Methionine, phenylalanine and valine side chains share this site with acidic residues and polar backbone groups. A binder has to cover the greasy parts without leaving buried polar groups short of partners. The target is a non-haem dioxygenase N-terminal domain-containing protein, possibly just one domain of it, and the binder is a nanobody. Every structure here is computed, and every binding outcome is inferred from those models rather than measured.

Target sequence: MGIEYKIKFVMPMDFDPSALLRKLPSPIERSAMAEIYNYAVESDGFYFVDHLVNREIASVALRLFIDEALTHSPSIQIIEP

Starting nanobody: QVQLVESGGGLVQAGGSLRLSCGASGTIFSRLALGWYRQASGKQRELVASITSRGITNYADSVKGRFTISRDNAKNTVYLQMNSLKPEDTAVYYCKALDVEGNEPNHYWGQGTQVTVSS

Modelled complex:
């Protein structure tokens, strides 16, 4: 349900997502975040889904995943999974 | 639980070759990203080479053209072929694995194997 993205990059051997995860926008009620967007950390990048519920919040989150990938690779691929 | 065991270190003359091996157990090997790090006495540990689960390699500038990382998923083993060895390559070499399970990147280290290159 929604628009899915696979953000492919070469994940560094010392990758630590904790700073990224702390920045992610969260609704006031935490249980509702997964209704707005969701993600997975995978060995070759990130999976992200925008559920089309709150496009502003989902867009901020998506941008943060893209920015994170670009800190580790000079180029990335964004494809539909 | 992921366990990593290195082997193949030793003493070698400059210009010589060694092949390091790292066997992994406790997870699906084909999912791992794998790397070799080294730490010379009094220096910080540095990445030497890495190979992703899809086989994409990366090398430190100081070893490009001399070292080759490879993986054999059937044997659950990652290798570092070290050619044209120099005294500056003397270090403890560590195997490292990155395993992404349950959306959590987990980092595992081997015990290290000593490589000594005599002039």
């Amino acid at each position: 349900m929604g628009i899915e993205y696979k953000i492919k990059f070469v994940m560094p051997m010392d990758f630590d997502p904790s700073a990224l995860l702390r920045k992610l926008p969260s609704p006031i009620e935490r249980s509702a975040m997964a209704e707005i967007y969701n993600y997975a950390v995978e060995s070759d990048g990130f999976y992200f889904v925008d559920h089309l519920v709150n496009r502003e919040i989902a867009s901020v989150a998506l941008r943060l995943f893209i920015d994170e990938a670009l800190t580790h690779s000079p180029s990335i691929q964004i494809i539909e999974p | 639980q992921v366990q990593l065991v290195e082997s193949g270190g030793g003493l070698v003359q400059a210009g010589g070759s060694l092949r390091l091996s790292c066997g992994a157990s406790g997870t699906i090997f084909s999912r791992l990203a794998l790397g070799w790090y080294r730490q010379a006495s009094g220096k910080q540990r540095e990445l030497v080479a890495s190979i992703t689960s899809r086989g994409i390699t990366n090398y430190a500038d100081s070893v490009k053209g001399r070292f080759t990382i490879s993986r054999d998923n059937a044997k659950n083993t990652v290798y570092l072929q070290m050619n044209s060895l120099k005294p500056e390559d003397t270090a403890v070499y560590y195997c490292k694995a990155l395993d992404v399970e349950g959306n959590e990147p987990n980092h595992y280290w081997g015990q290290g194997t000593q490589v000594t290159v005599s002039s």

Numbering runs sequentially along each chain, without an antibody scheme. Substitutions always belong to the nanobody, whose binding loops are CDR1, CDR2 and CDR3. Each mutant is compared with the parent sequence, the best design up to that point.

## Mutant 1

What happens to binding with p.Ser53Thr and p.Lys96Leu? It likely goes down. In the parent sequence, CDR2's Ser53 hydrogen-bonds to target Ser43, while CDR3's Lys96 lies against target Met13 and hydrogen-bonds to its backbone. The mutant has no dependable docked model. Threonine keeps a hydroxyl, but leucine cannot replace lysine's hydrogen bond, a possible cost.

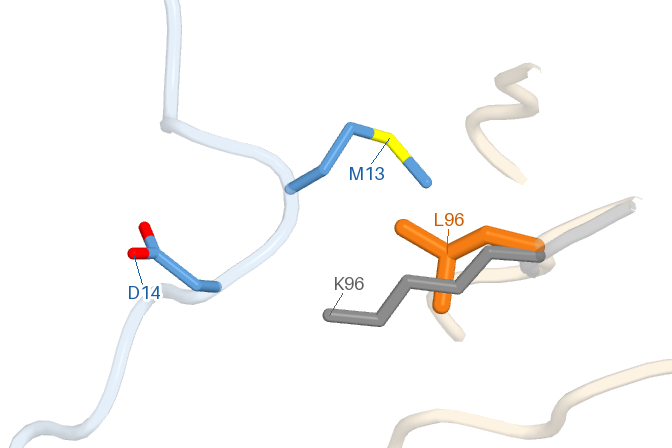
Close-up of p.Lys96Leu near target Met13 and Asp14, with the old side chain gray, the new one orange and target residues blue. Dashes in these pictures mark polar contacts in a single prediction; only those that persist from model to model count as bonds in the text.

## Mutant 2

How do p.Leu34Tyr, p.Arg54Val and p.Lys96Arg affect recognition of the target? Predicted recognition suffers. CDR1's Leu34 only grazes target Met13, and CDR2's Arg54 forms a salt bridge with target Asp44. Valine removes that charge pair, and arginine's broad tip may fit poorly where Lys96 meets the Met13 backbone. With no reliable placement, the cause stays open.

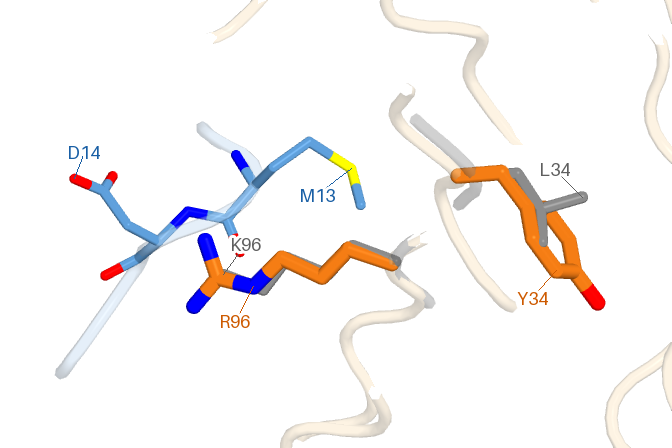
Substitutions p.Lys96Arg and p.Leu34Tyr near target Met13 and Asp14.

## Mutant 3

Are p.Leu34Gly and p.Ser50Asn a help, a hindrance or neither? A predicted hindrance. CDR2's Ser50 rests against target Met13, which Leu34 skims. Asparagine brings a larger polar group to that greasy side chain, and glycine may loosen the nanobody's own packing. The resulting complex is uncertain.

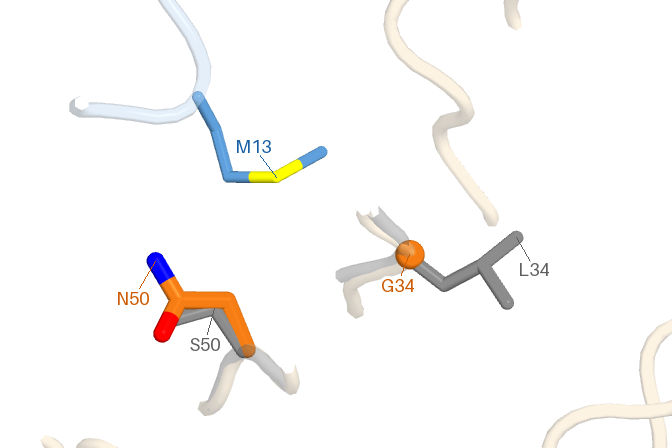
Substitutions p.Ser50Asn and p.Leu34Gly beside target Met13.

## Mutant 4

Which way does binding move with p.Ala33Gly, p.Gly35Ala and p.Thr52Trp? Probably down. Ala33 and Gly35 in CDR1 brush target Met13, and Thr52 in CDR2 brushes target Val10. These faint contacts do not explain why the mutant lacks a credible pose, though tryptophan may need more room than exists.

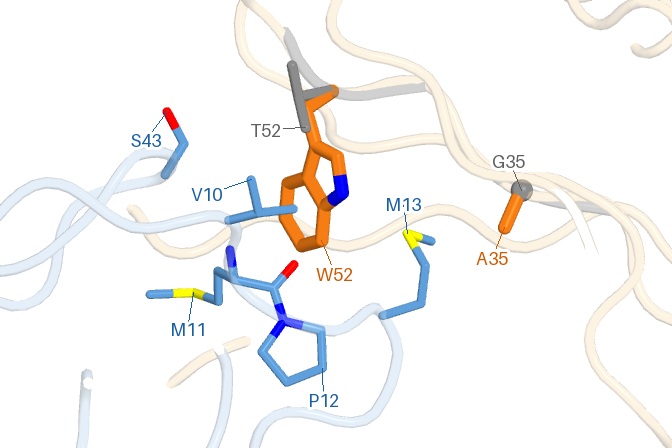
Substitutions p.Thr52Trp and p.Gly35Ala with target Val10 to Met13 and Ser43.

## Mutant 5

What do p.Ser50Met and p.Ala97Ser do to recognition? It is expected to suffer. Ser50 contacts target Met13, and CDR3's Ala97 only just reaches it. Pairing two methionines looks chemically reasonable, yet no convincing complex emerges. The longer side chain may crowd the space that Met13 occupies.

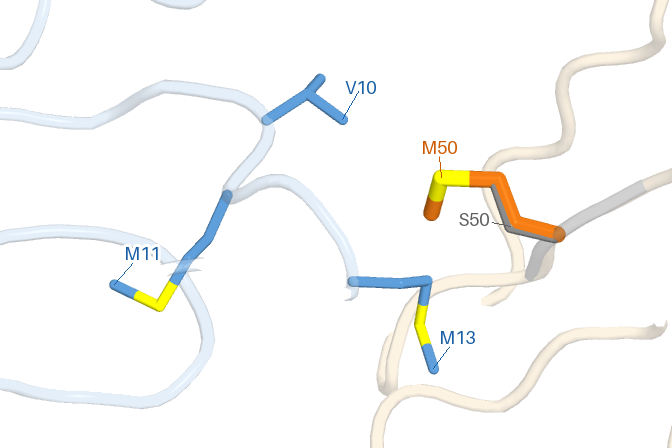
Substitution p.Ser50Met near target Val10, Met11 and Met13.

## Mutant 6

What is the verdict on p.Arg31Asn, p.Ser50Gln and p.Lys96Val? A hindrance, the models suggest. CDR1's Arg31 is marginal, grazing target Ser43, but the other two positions press on target Met13. Glutamine adds polar bulk there, and valine gives up lysine's bond to the backbone. Either could account for the uncertain docking.

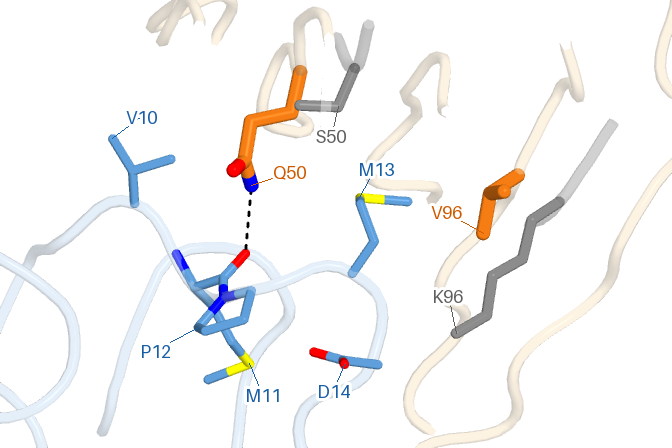
Substitutions p.Ser50Gln and p.Lys96Val with target Val10 to Asp14.

## Mutant 7

How does binding respond to p.Leu34Ile and p.Val100Arg? It likely falls. Leu34 hardly meets the target, whereas CDR3's Val100 nestles against target Val41, Glu42 and Ser43. Arginine might seem a partner for Glu42, but no trustworthy pose supports that pairing. A compact side chain may suit this spot better.

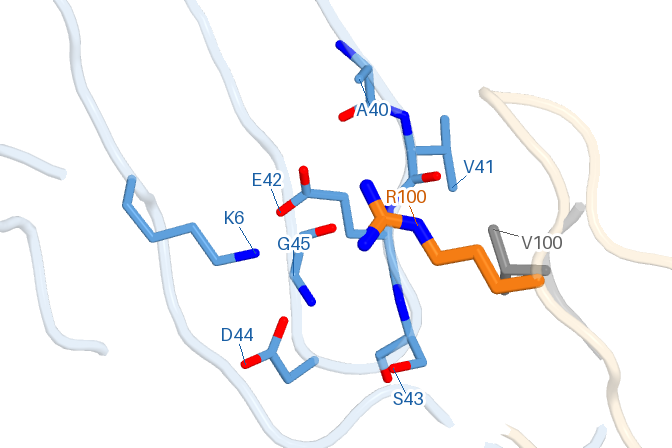
Substitution p.Val100Arg near target Lys6 and Ala40 to Gly45.

## Mutant 8

How well is the target recognised after p.Glu104Arg and p.Pro105Val? Predicted recognition improves greatly, and both substitutions enter the parent sequence. In CDR3, position 104 makes no lasting target contact before or after, and Val105 covers target Phe15 and Pro17 just as proline does. These contacts do not explain the gain. Valine may let the loop settle better, or the charge reversal may favor this acidic target.

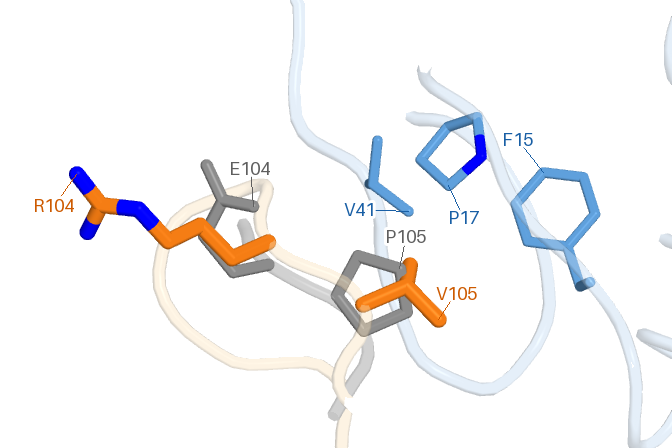
Substitutions p.Pro105Val and p.Glu104Arg with target Phe15, Pro17 and Val41.

## Mutant 9

Do p.Ala33Gly and p.Leu98Thr help or hinder binding? They are predicted to hinder it severely. Ala33 has only a glancing contact, but CDR3's Leu98 lies against target Met11 and Met13. Shorter, more polar threonine probably covers those methionines less well, and the complex is no longer reliably modelled.

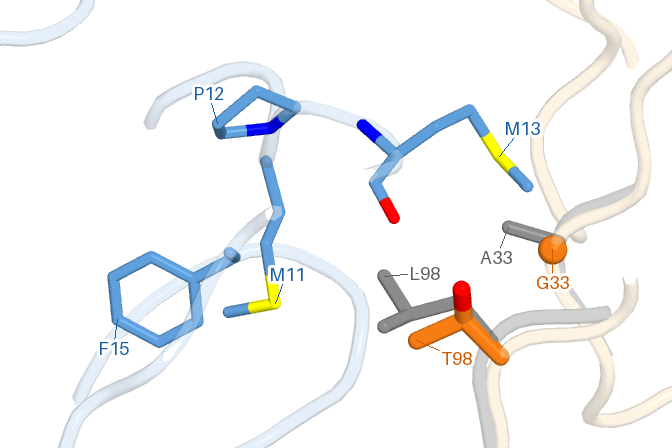
Substitutions p.Leu98Thr and p.Ala33Gly near target Met11 to Met13 and Phe15.

## Mutant 10

What happens to binding with p.Leu34Tyr and p.Val105Asp? It likely drops sharply. Aspartate puts a charge where Val105 meets the nonpolar rings of target Phe15 and Pro17, and shielding a charge from water is costly. Tyrosine also enlarges a position that only skims target Met13. No secure pose remains.

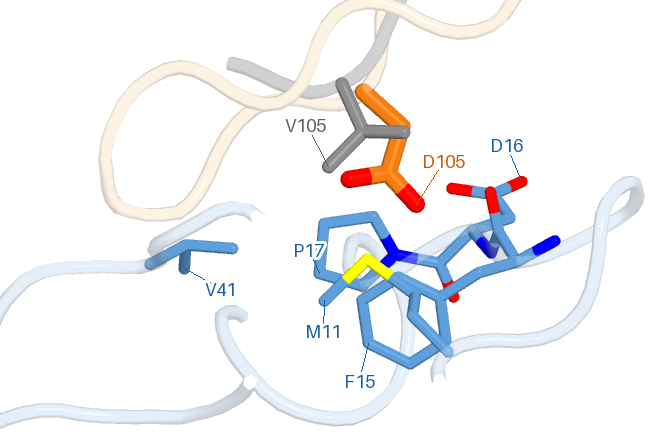
Substitution p.Val105Asp among target Met11, Phe15, Asp16, Pro17 and Val41.

## Mutant 11

How do p.Gly35Ala, p.Leu98Phe and p.His107Tyr affect recognition? It suffers badly in the prediction, with the docking left unresolved. CDR3's His107 leans on target Asp14 and hydrogen-bonds to the backbone of target Phe15, a geometry tyrosine may not reproduce. Phenylalanine keeps position 98 greasy but changes its shape against the target's methionines, while alanine adds bulk near Met13.

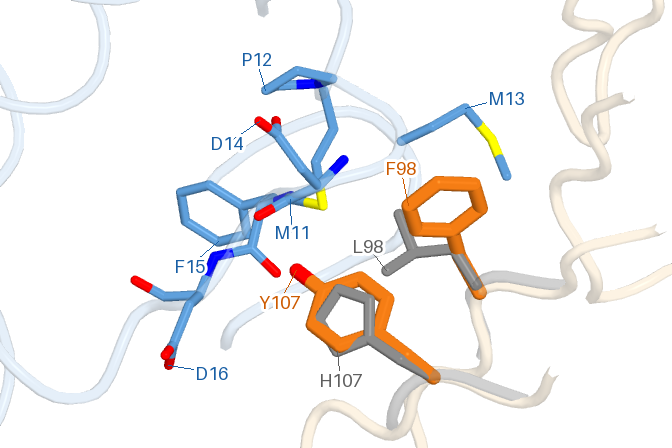
Substitutions p.Leu98Phe and p.His107Tyr with target Met11 to Asp16.

## Mutant 12

Are p.Arg31His, p.Val100Asp and p.His107Met a help, a hindrance or neither? A major predicted hindrance. Arg31 contributes little direct contact. Aspartate, however, replaces Val100 beside target Glu42, inviting repulsion, and methionine cannot supply His107's hydrogen bond to the target backbone. Both are plausible reasons why the mutant finds no dependable placement.

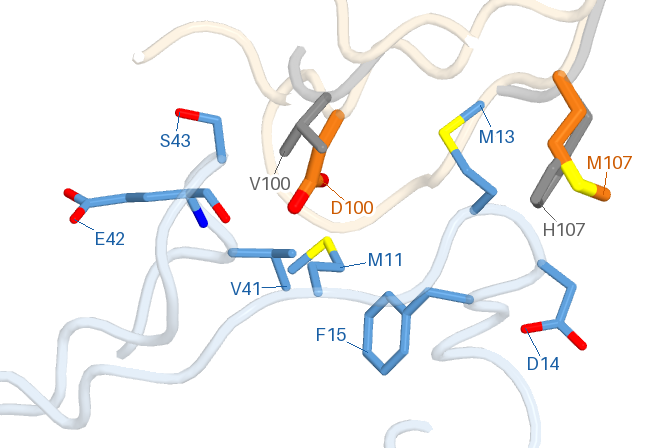
Substitutions p.Val100Asp and p.His107Met near target Met11, Met13 to Phe15 and Val41 to Ser43.

## Mutant 13

Which way does binding move with p.Ala33Trp and p.Asn103Val? Probably far down. In the current parent sequence, CDR3's Asn103 touches target Tyr39 and Ala40 and hydrogen-bonds to the backbone of target Val41. Valine lacks the amide suited to this strand, and tryptophan may overfill the space near target Met13. The mutant's pose is unreliable.

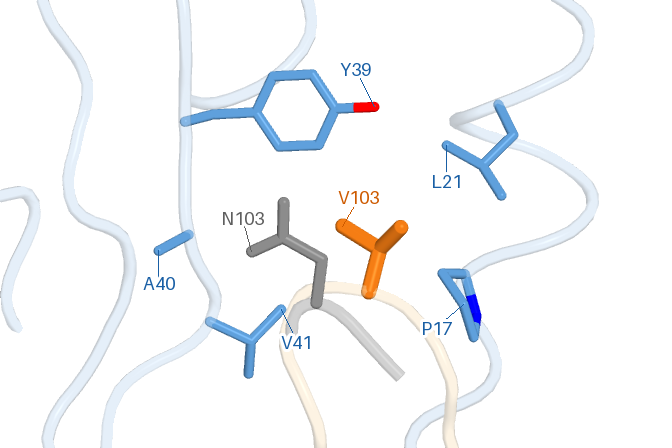
Substitution p.Asn103Val near target Pro17, Leu21 and Tyr39 to Val41.

## Mutant 14

What do p.Val100Gln and p.His107Tyr do to recognition? It is expected to suffer greatly. Glutamine is neutral, but longer and more polar than the valine lying on target Val41 to Ser43. Tyrosine again replaces the histidine that bonds to target Phe15's backbone. Docking becomes uncertain, and neither substitution can be singled out.

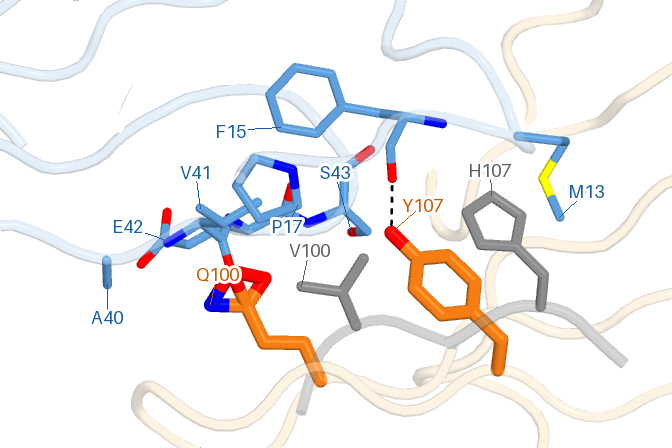
Substitutions p.Val100Gln and p.His107Tyr with target Met13, Phe15, Pro17 and Ala40 to Ser43.

## Mutant 15

What is the verdict on p.Leu98Tyr and p.Asn103Asp? A serious hindrance, by prediction. Tyrosine brings a polar-tipped ring to leucine's place on target Met11 and Met13. Aspartate matches asparagine's size but cannot donate a side-chain hydrogen bond, which may matter at target Val41's backbone. No convincing complex results.

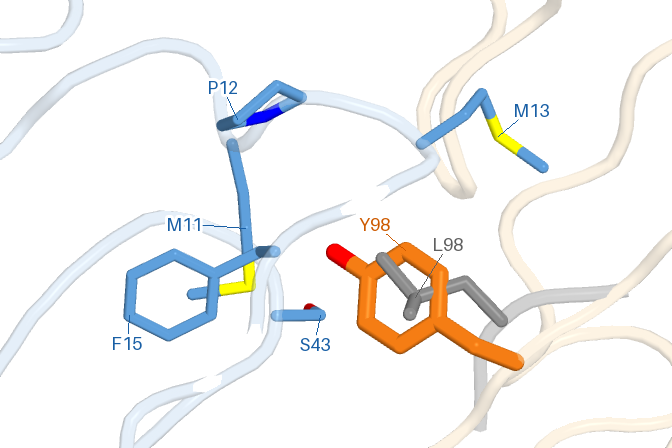
Substitution p.Leu98Tyr near target Met11 to Met13, Phe15 and Ser43.

## Mutant 16

How does binding respond to p.Ala33Val, p.Ser50Pro and p.Arg54Glu? It likely goes up, and all three join the parent sequence. Val33 lightly touches target Met11 and Ser43 as well as Met13. Pro50 keeps serine's contact with Met13, using a compact nonpolar ring. The nanobody's Leu47 now reaches Met13 and Val100 reaches Met11, while Asn103 shifts its packing from target Ala40 to Val41.

Glu54 touches target Asp44 but trades a salt bridge for neighboring like charges. Better enclosure of the methionines may outweigh that apparent cost, though no substitution is tested alone.

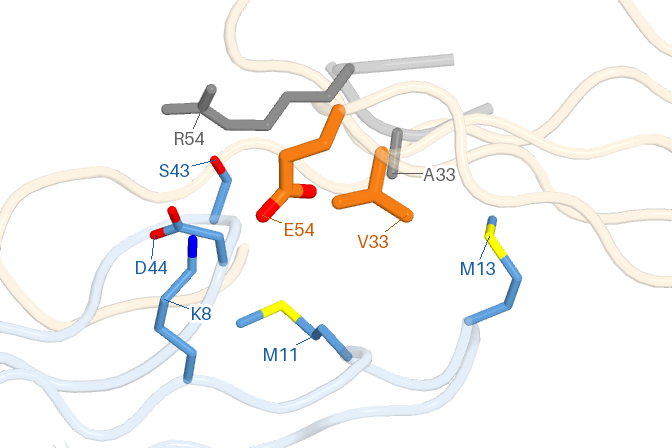
Substitutions p.Arg54Glu and p.Ala33Val with target Lys8, Met11, Met13, Ser43 and Asp44.

## Mutant 17

How well is the target recognised after p.Arg31Thr, p.Leu34Lys and p.Leu98Trp? Far less well, the models suggest. Arg31 and Leu34 only brush the target, although lysine could upset the nanobody's own packing. Tryptophan is much bulkier than the leucine against target Met11 and Met13. The loss of a credible pose fits a need for leucine's particular shape.

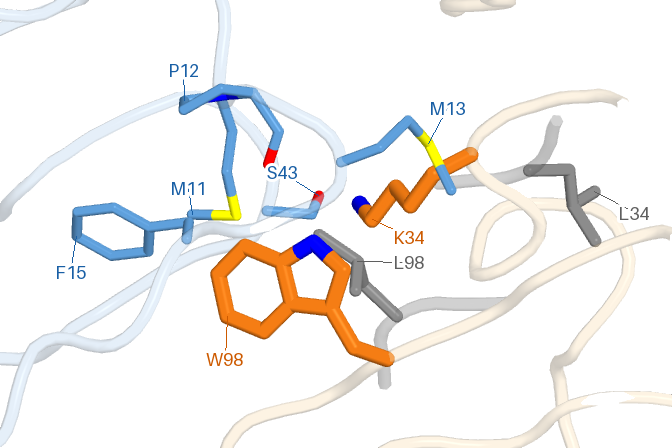
Substitutions p.Leu98Trp and p.Leu34Lys near target Met11 to Met13, Phe15 and Ser43.

## Mutant 18

Do p.Asn103Gly and p.Val105Gly help or hinder binding? They are a large predicted hindrance. The nanobody shifts, and Gly103 makes a backbone hydrogen bond to target Asn38 in place of asparagine's contacts with Tyr39 and Val41. Gly105 loses target Phe15 and Pro17, and the nanobody's Leu47 and Leu98 stop packing against Met13. The two removed side chains apparently help position the wider interface.

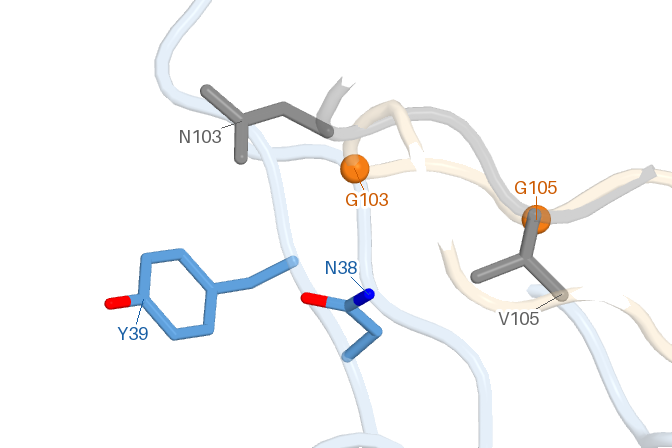
Substitutions p.Asn103Gly and p.Val105Gly with target Asn38 and Tyr39, the earlier binder overlaid on the new pose.

## Mutant 19

What happens to binding with p.Arg31Lys and p.Ile56Phe? It likely goes up, and both are kept. Lys31 grazes target Ser43 just as arginine does. In CDR2, Phe56 sits against target Val10, which isoleucine scarcely reaches. That added nonpolar contact is the more obvious explanation, although the pair is not separated.

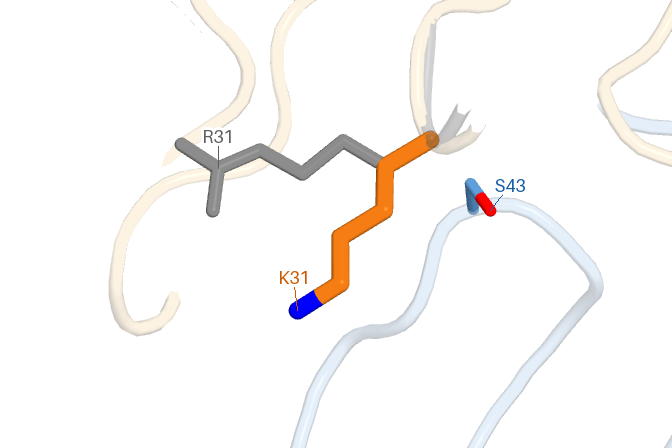
Substitution p.Arg31Lys beside target Ser43.

## What the predictions favor

Mutant 19 is the best design overall, with a confidently modelled interface and far better predicted binding than the start. It carries p.Arg31Lys, p.Ala33Val, p.Ser50Pro, p.Arg54Glu, p.Ile56Phe, p.Glu104Arg and p.Pro105Val.

Final nanobody: QVQLVESGGGLVQAGGSLRLSCGASGTIFSKLVLGWYRQASGKQRELVAPITSEGFTNYADSVKGRFTISRDNAKNTVYLQMNSLKPEDTAVYYCKALDVEGNRVNHYWGQGTQVTVSS

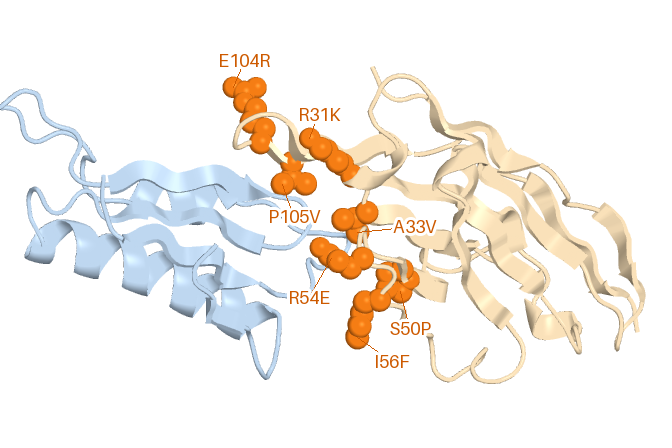
The whole final complex, with the target pale blue, the nanobody pale orange and side chains that differ from the start as orange spheres.

The predictions favor a close, mostly nonpolar enclosure for target Met13, built from the nanobody's framework Tyr37 and Leu47 together with Pro50, Lys96 and Leu98. Leu98 also covers target Met11. Compact valines suit position 100, against target Met11 and Val41 to Ser43, and position 105, against Phe15 and Pro17. Phe56 extends the coverage to target Val10.

They also favor keeping polar partners for the target's backbone: Lys96 for Met13, His107 for Phe15 and Asn103 for Val41. Ser53 adds a hydrogen bond to target Ser43, whereas a salt bridge to Asp44 appears dispensable.

Because substitutions always come in groups, the cautions are inferences. The models argue against aromatic rings or threonine at 98, longer side chains at 50, charged or long polar residues at 100, aspartate at 105, glycines at 103 and 105, and replacing the backbone-bonding residues.